# Nanobody design against a bacterial XRE family transcriptional regulator

A tryptophan stands out in the acidic C-terminal tail of this bacterial XRE family transcriptional regulator. The starting nanobody meets both that tail and a neighboring helical surface. All structures and binding outcomes here come from prediction, and none has been measured.

Target sequence: MNILEVFWTNVHYQAEEKGVTFTALMGGNTTGAKNKTANITLKKVQEIAEILGIDDYASLFEQVEEETWMN

Starting nanobody, the initial lead: EVQLVESGGGLVQPGGSLRLSCAASGFTFSFYNTAWYRQAPGKGRELVAGIRFNGKADYADSVKGRFTISRDNAKNTLYLQMNSLRPEDTAVYYCAARLARPRSAPPPPVYWGQGTLVTVSS

The predicted pose of the binder on its target:
């Protein structure tokens, strides 16, 4: 996974946990975020973290679990 | 509301082919890992094939080379192409989905479809 895929997967996970939509985070077109391809500035990363209530920005770059299976 | 709806099951002769579909709704499909499971009468539910949200696919040894899992995120649909079907492939086939997660997170719940019956009869 590249860094954008990691970032958008973490953002989606946190948004789902907190009941926040991608529209609320992005303020517009969410296609690139949902496809995990949208480039992003560090200022926007900070804004997203603030909306999600996250103080530790590094948590948005945590590695994604490489599970082989759903059980 | 999360829904997974399987279709495409039926009766087929040995050596035949079927294509299963699983229509998903109520979640952002591109962030979910998905899989096909099957359950034969009197047996436990077993993994057939899985495909991760990033497109990486894995197969049970018993179906490698005969079955192909794929997905179309634009259509929110998971597929299973089953070729060279054998009587032992007879089962109810279930679609499953689970949210992709960071390593520190607990395993999320698995969503299941209601199943579609595949019967392979000589």
């Amino acid at each position: 996974m590249n860094i954008l895929e990691v970032f958008w997967t973490n953002v989606h996970y946190q948004a789902e946990e907190k009941g926040v939509t991608f529209t609320a985070l992005m303020g517009g077109n969410t296609t690139g975020a949902k496809n995990k391809t949208a480039n992003i500035t560090l200022k926007k990363v900070q804004e997203i973290a603030e909306i999600l209530g996250i103080d530790d920005y590094a948590s948005l770059f945590e590695q994604v679990e490489e599970e082989t299976w759903m059980n | 509301e999360v829904q997974l709806v399987e279709s495409g099951g039926g009766l087929v002769q040995p050596g035949g082919s079927l294509r299963l579909s699983c229509a998903a709704s109520g979640f952002t499909f591109s962030f979910y890992n998905t899989a096909w499971y099957r359950q034969a009468p009197g047996k436990g539910r077993e993994l057939v094939a899985g495909i991760r949200f990033n497109g990486k696919a894995d197969y049970a040894d018993s179906v490698k080379g005969r079955f192909t899992i794929s997905r179309d995120n634009a259509k929110n649909t998971l597929y299973l192409q089953m070729n060279s079907l054998r009587p032992e492939d007879t089962a109810v086939y279930y679609c499953a989905a689970r949210l992709a997660r960071p390593r520190s997170a607990p395993p999320p719940p698995v969503y299941w479809g209601q199943g579609t019956l595949v019967t392979v009869s000589s």

Numbering runs sequentially along each chain, without an antibody scheme.

## CDR3 at the acidic tail and the rim of CDR1

The CDR3 edit p.Ser104Asp underperforms in silico. Binder Ser104 hydrogen-bonds to target Glu62 through both backbone and side chain. Aspartate loses these bonds and brings like charges together, which probably causes repulsion. The salt bridge from binder Arg52 to target Glu66 also disappears.

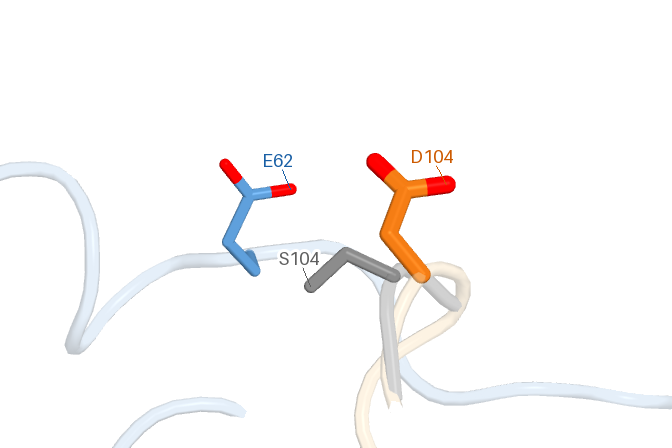
Binder edit p.Ser104Asp beside target Glu62, with the old side chain gray, the new one orange and the target blue. Only one of the repeated predictions is pictured each time, with dashes for its possible hydrogen bonds; a bond that most other predictions lack is treated as absent in the text.

In CDR1, p.Ser30Asn is predicted to be tolerated, without gain. Asparagine preserves serine's hydrogen bonds to target Lys34 and Lys36 and adds one to target Asn35. The extra bond may only repay the cost of displacing water.

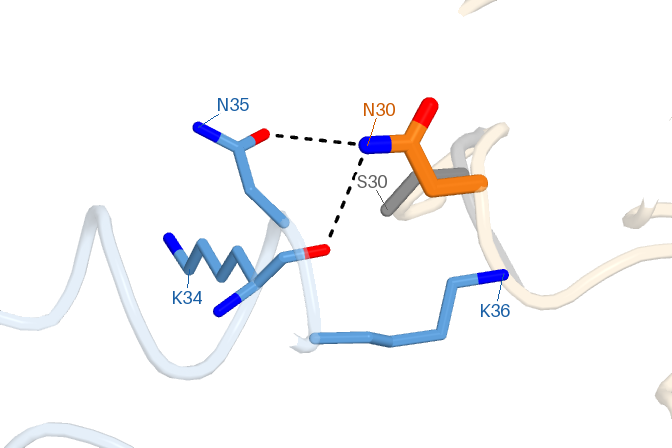
Binder edit p.Ser30Asn with target Lys34, Asn35 and Lys36.

The CDR3 variant p.Arg103Val comes out level with the current lead. Valine gives up arginine's side-chain hydrogen bond to target Gln63, but retains the backbone bonds to target Glu62 and Gln63 and still lies against the tail. This position seems to work mainly through its backbone.

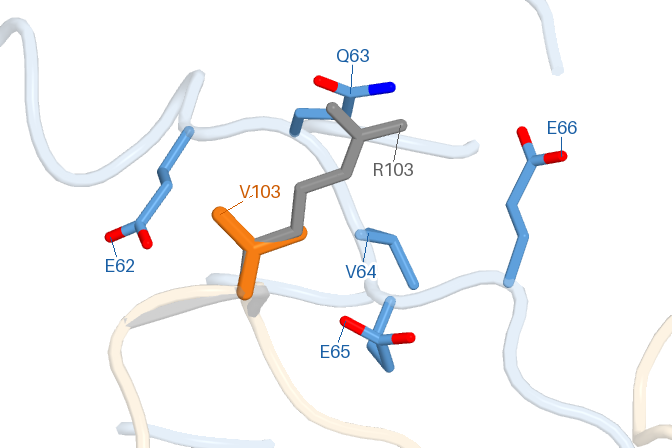
Binder edit p.Arg103Val along target Glu62 to Glu66.

With p.Ser104Asn, the nanobody is less likely to bind, by the model. Asparagine only grazes target Glu62, which loses its bonds to both the serine and the backbone of binder Arg103. Since a neutral replacement also suffers, the fit of the small hydroxyl probably matters beyond any effect of charge.

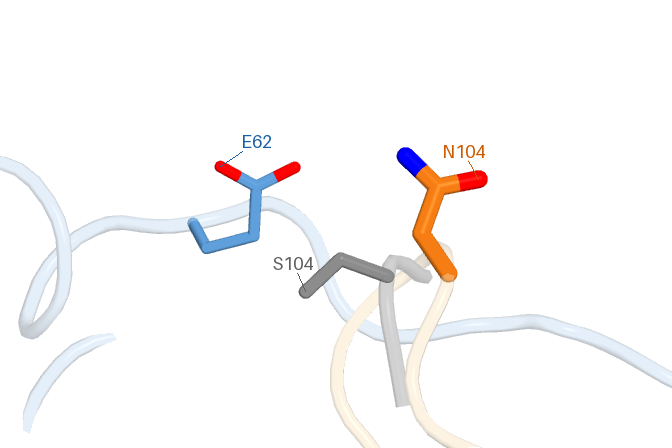
Binder edit p.Ser104Asn beside target Glu62.

## Around the tail's tryptophan

The CDR1 edit p.Thr34Asn leaves the prediction essentially unchanged. Threonine has no consistent target partner here, while the variant hydrogen-bonds to target Trp69. That bond uses the binder's backbone, so it need not depend on asparagine.

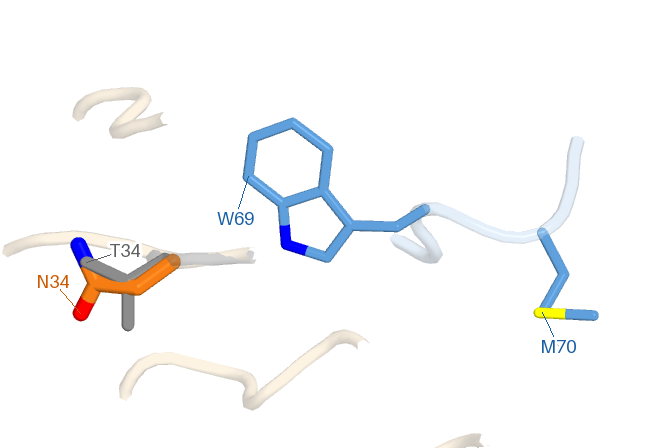
Binder edit p.Thr34Asn near target Trp69 and Met70.

Late in CDR3, p.Val110Asn is computed to be neutral. Valine makes no lasting contact in the current lead, and asparagine merely brushes target Met70 and Asn71, apparently too lightly to matter.

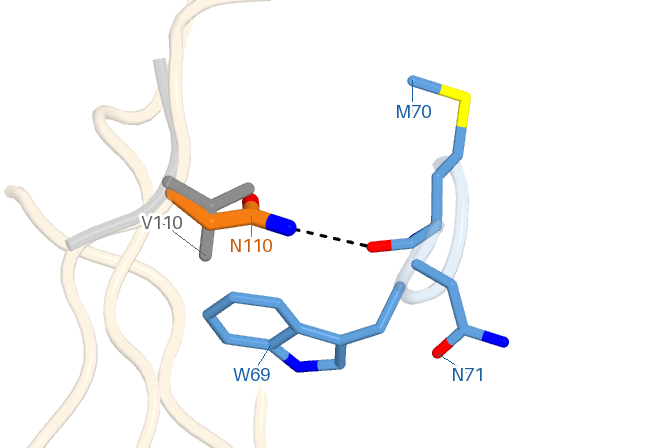
Binder edit p.Val110Asn with target Trp69, Met70 and Asn71.

At the base of CDR3, p.Arg98Leu is predicted to be severely damaging. Binder Arg98 forms a salt bridge with target Glu67, which leucine cannot supply. The variant has no reliable modelled placement on the target, so the loss of a charged anchor is an inferred explanation.

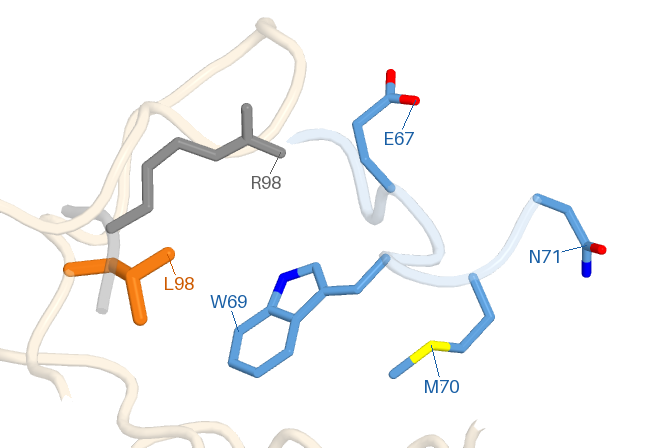
Binder edit p.Arg98Leu with target Glu67, Trp69, Met70 and Asn71.

## The helical face and the adjoining tail

The CDR1 variant p.Phe31Lys falls far behind in the prediction. Phenylalanine nestles among target Trp8, Thr9, His12, Phe22, Lys34 and Lys36, whereas lysine yields no trustworthy complex. A flexible, positive side chain is probably a poor match for a partly aromatic pocket already edged by lysines.

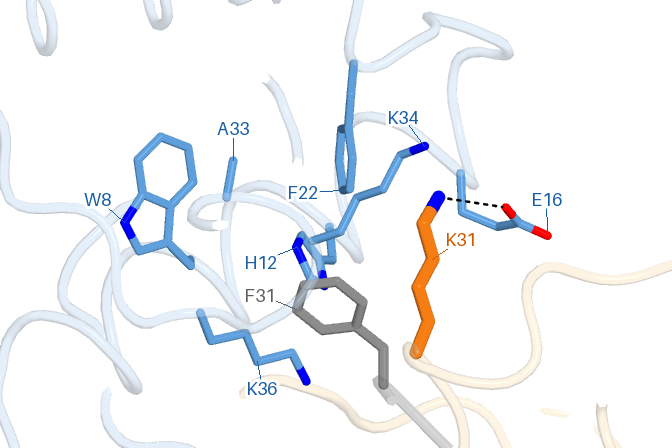
Binder edit p.Phe31Lys among target Trp8, His12, Phe22, Lys34 and Lys36.

Reversing a CDR3 charge with p.Arg101Glu makes little difference in silico. Arginine's salt bridge to target Glu67 goes, as does the one between binder Arg52 and target Glu66. Glutamate still rests against target Tyr13 and Glu65 and keeps the backbone bond to the latter, suggesting that packing matters more than charge here.

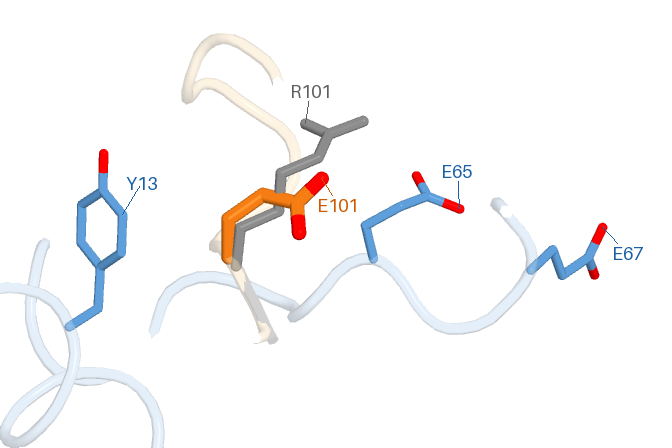
Binder edit p.Arg101Glu with target Tyr13, Glu65 and Glu67.

Nearby in CDR3, p.Leu99Pro outperforms the starting design in silico and becomes the current lead. Leucine's contact with target Tyr13 gives way to a faint touch on target Glu16. Meanwhile, binder Tyr32 settles against target His12 and Glu16 and hydrogen-bonds to the glutamate. The benefit may therefore be indirect, with proline restraining the loop or making room for the tyrosine.

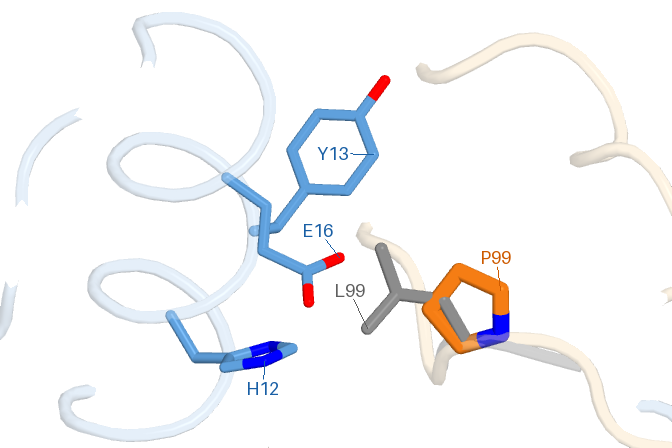
Binder edit p.Leu99Pro near target His12, Tyr13 and Glu16.

Added to this lead, p.Arg101Gly is computed to be unfavorable. Glycine keeps the backbone bond to target Glu65 but loses the salt bridge and the packing on target Tyr13 and Glu65. Binder Arg103 also loses its backbone bond to target Glu62. Because glutamate is tolerated in the earlier background, missing bulk or added flexibility is a likelier cause than missing charge.

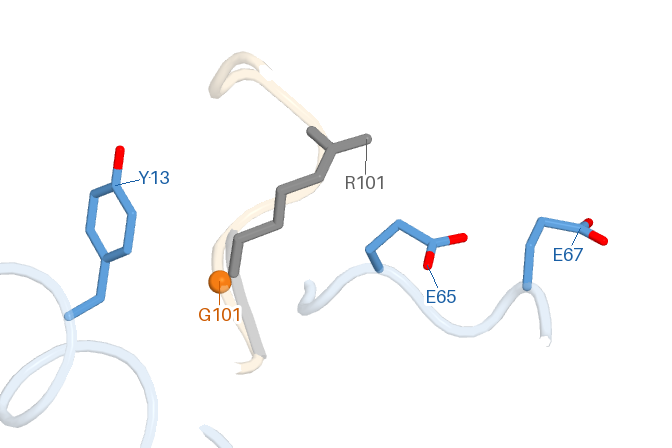
Binder edit p.Arg101Gly with target Tyr13, Glu65 and Glu67.

One position along, p.Pro102Val greatly underperforms the current lead in silico. Proline touches target Tyr13 and Glu62, while valine touches target Tyr13 and Asn10. Binder Tyr32 loses its packing on target His12 and Glu16, and binder Arg101 comes away from target Tyr13. These wider losses suggest that the proline ring holds CDR3 in a shape its neighbors depend on.

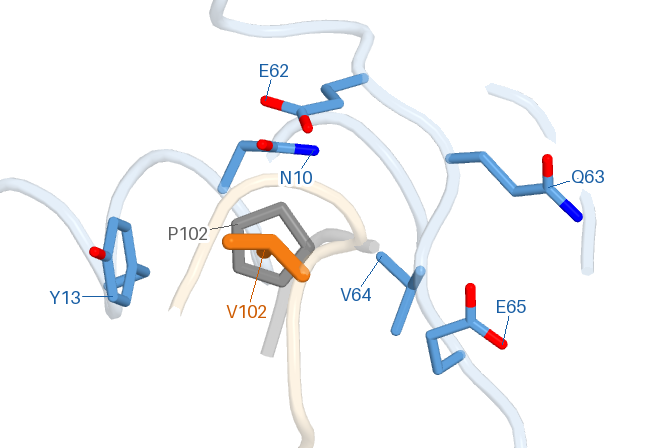
Binder edit p.Pro102Val with target Asn10, Tyr13 and Glu62 to Glu65.

The variant p.Arg98Tyr is much less likely to bind, by the model. In the current lead, this arginine pairs with target Glu67 and also leans on target Trp69. Tyrosine could in principle stack on tryptophan, yet no dependable binding arrangement emerges. Together with the leucine result, this points to a need for arginine's charge and reach.

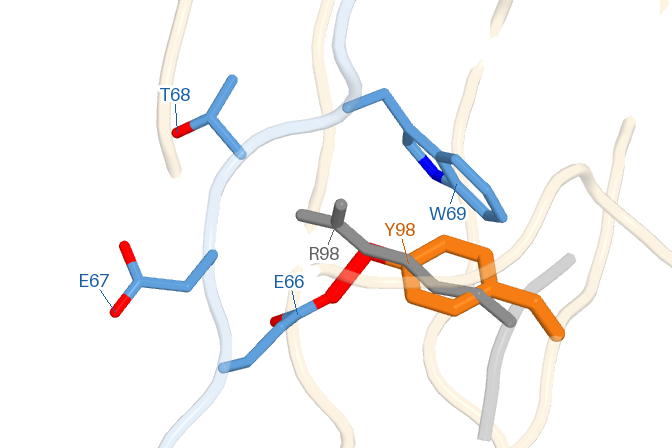
Binder edit p.Arg98Tyr along target Glu66 to Trp69.

Back in CDR1, p.Thr28Ile comes out ahead in the prediction and joins p.Leu99Pro in the current lead. Threonine contacts target Lys34 alone, while isoleucine also reaches target His12. The larger nonpolar side chain plausibly extends the packed patch around binder Phe31.

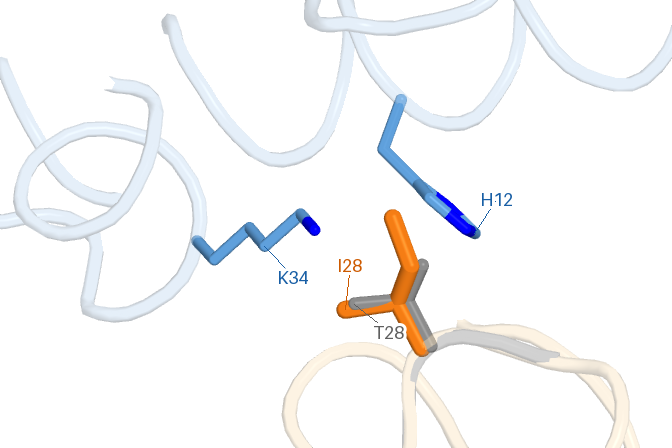
Binder edit p.Thr28Ile with target His12 and Lys34.

## CDR2 and the target's N-terminus

The edit p.Phe53Asp is predicted to be tolerated, but offers no advance and is not kept. Phenylalanine's packing against target Met1, Lys36 and Val64 is exchanged for a salt bridge to that lysine. The two kinds of interaction appear to be of similar worth.

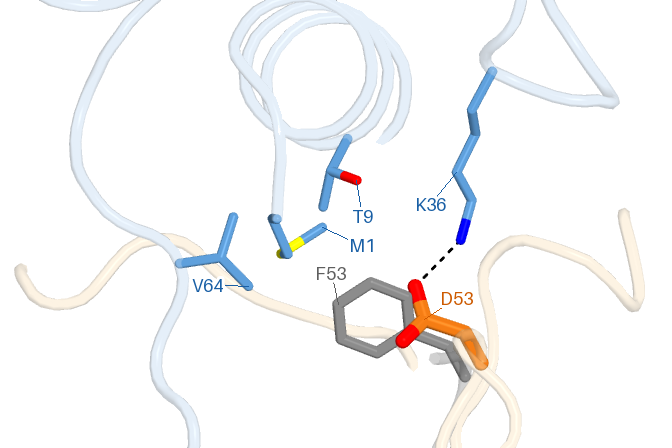
Binder edit p.Phe53Asp with target Met1, Thr9, Lys36 and Val64.

Next door, p.Asn54Ile is predicted to be advantageous and is carried forward. Asparagine has no stable partner, whereas isoleucine sits against target Met1. Binder Phe53 gains contact with target Thr9, although binder Arg52 loses a hydrogen bond to the backbone of target Glu66. The added nonpolar contact probably outweighs that loss.

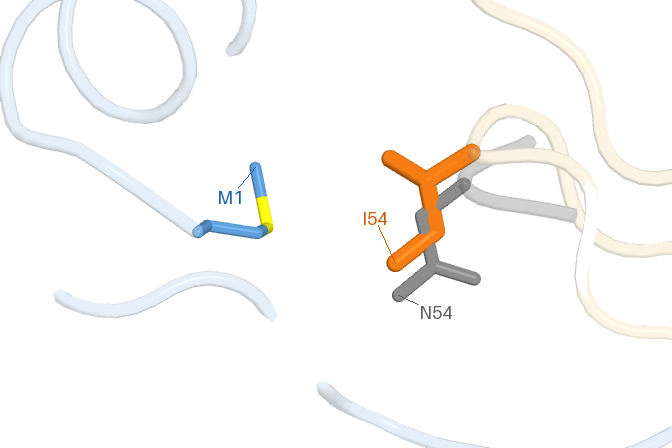
Binder edit p.Asn54Ile beside target Met1.

## The whole interface

The best design overall is p.Thr28Ile/p.Asn54Ile/p.Leu99Pro. It far outperforms the starting nanobody in silico, and its interface is predicted with confidence.

Final sequence: EVQLVESGGGLVQPGGSLRLSCAASGFIFSFYNTAWYRQAPGKGRELVAGIRFIGKADYADSVKGRFTISRDNAKNTLYLQMNSLRPEDTAVYYCAARPARPRSAPPPPVYWGQGTLVTVSS

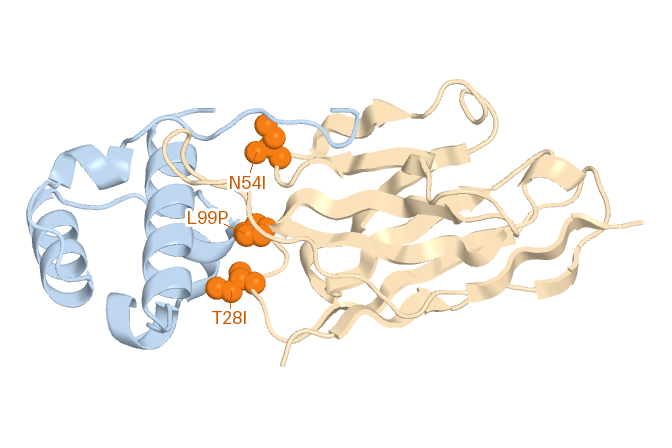
The final complex, with the target pale blue, the binder pale orange and the side chains of p.Thr28Ile/p.Asn54Ile/p.Leu99Pro as orange spheres.

On the helical face, the predictions favor an aromatic anchor at binder Phe31, flanked by nonpolar Ile28 and by Tyr32, which bonds to target Glu16. They also favor a hydrophobic side chain at binder position 54 against target Met1.

Along the tail, they favor binder Arg98 paired with target Glu67 and the small hydroxyl of binder Ser104 at target Glu62. Target Trp69 lies against binder residues including Ala35, Tyr37, Leu47 and Arg98. CDR3 fares best with prolines at 99 and 102, while positions 101 and 103 supply backbone bonds and accept the replacements that preserve packing.

The binder changes to avoid, by these predictions, are lysine at 31, uncharged bulk at 98, glycine at 101, valine at 102, and aspartate or asparagine at 104. An extra polar contact at the rim brings no computed gain by itself.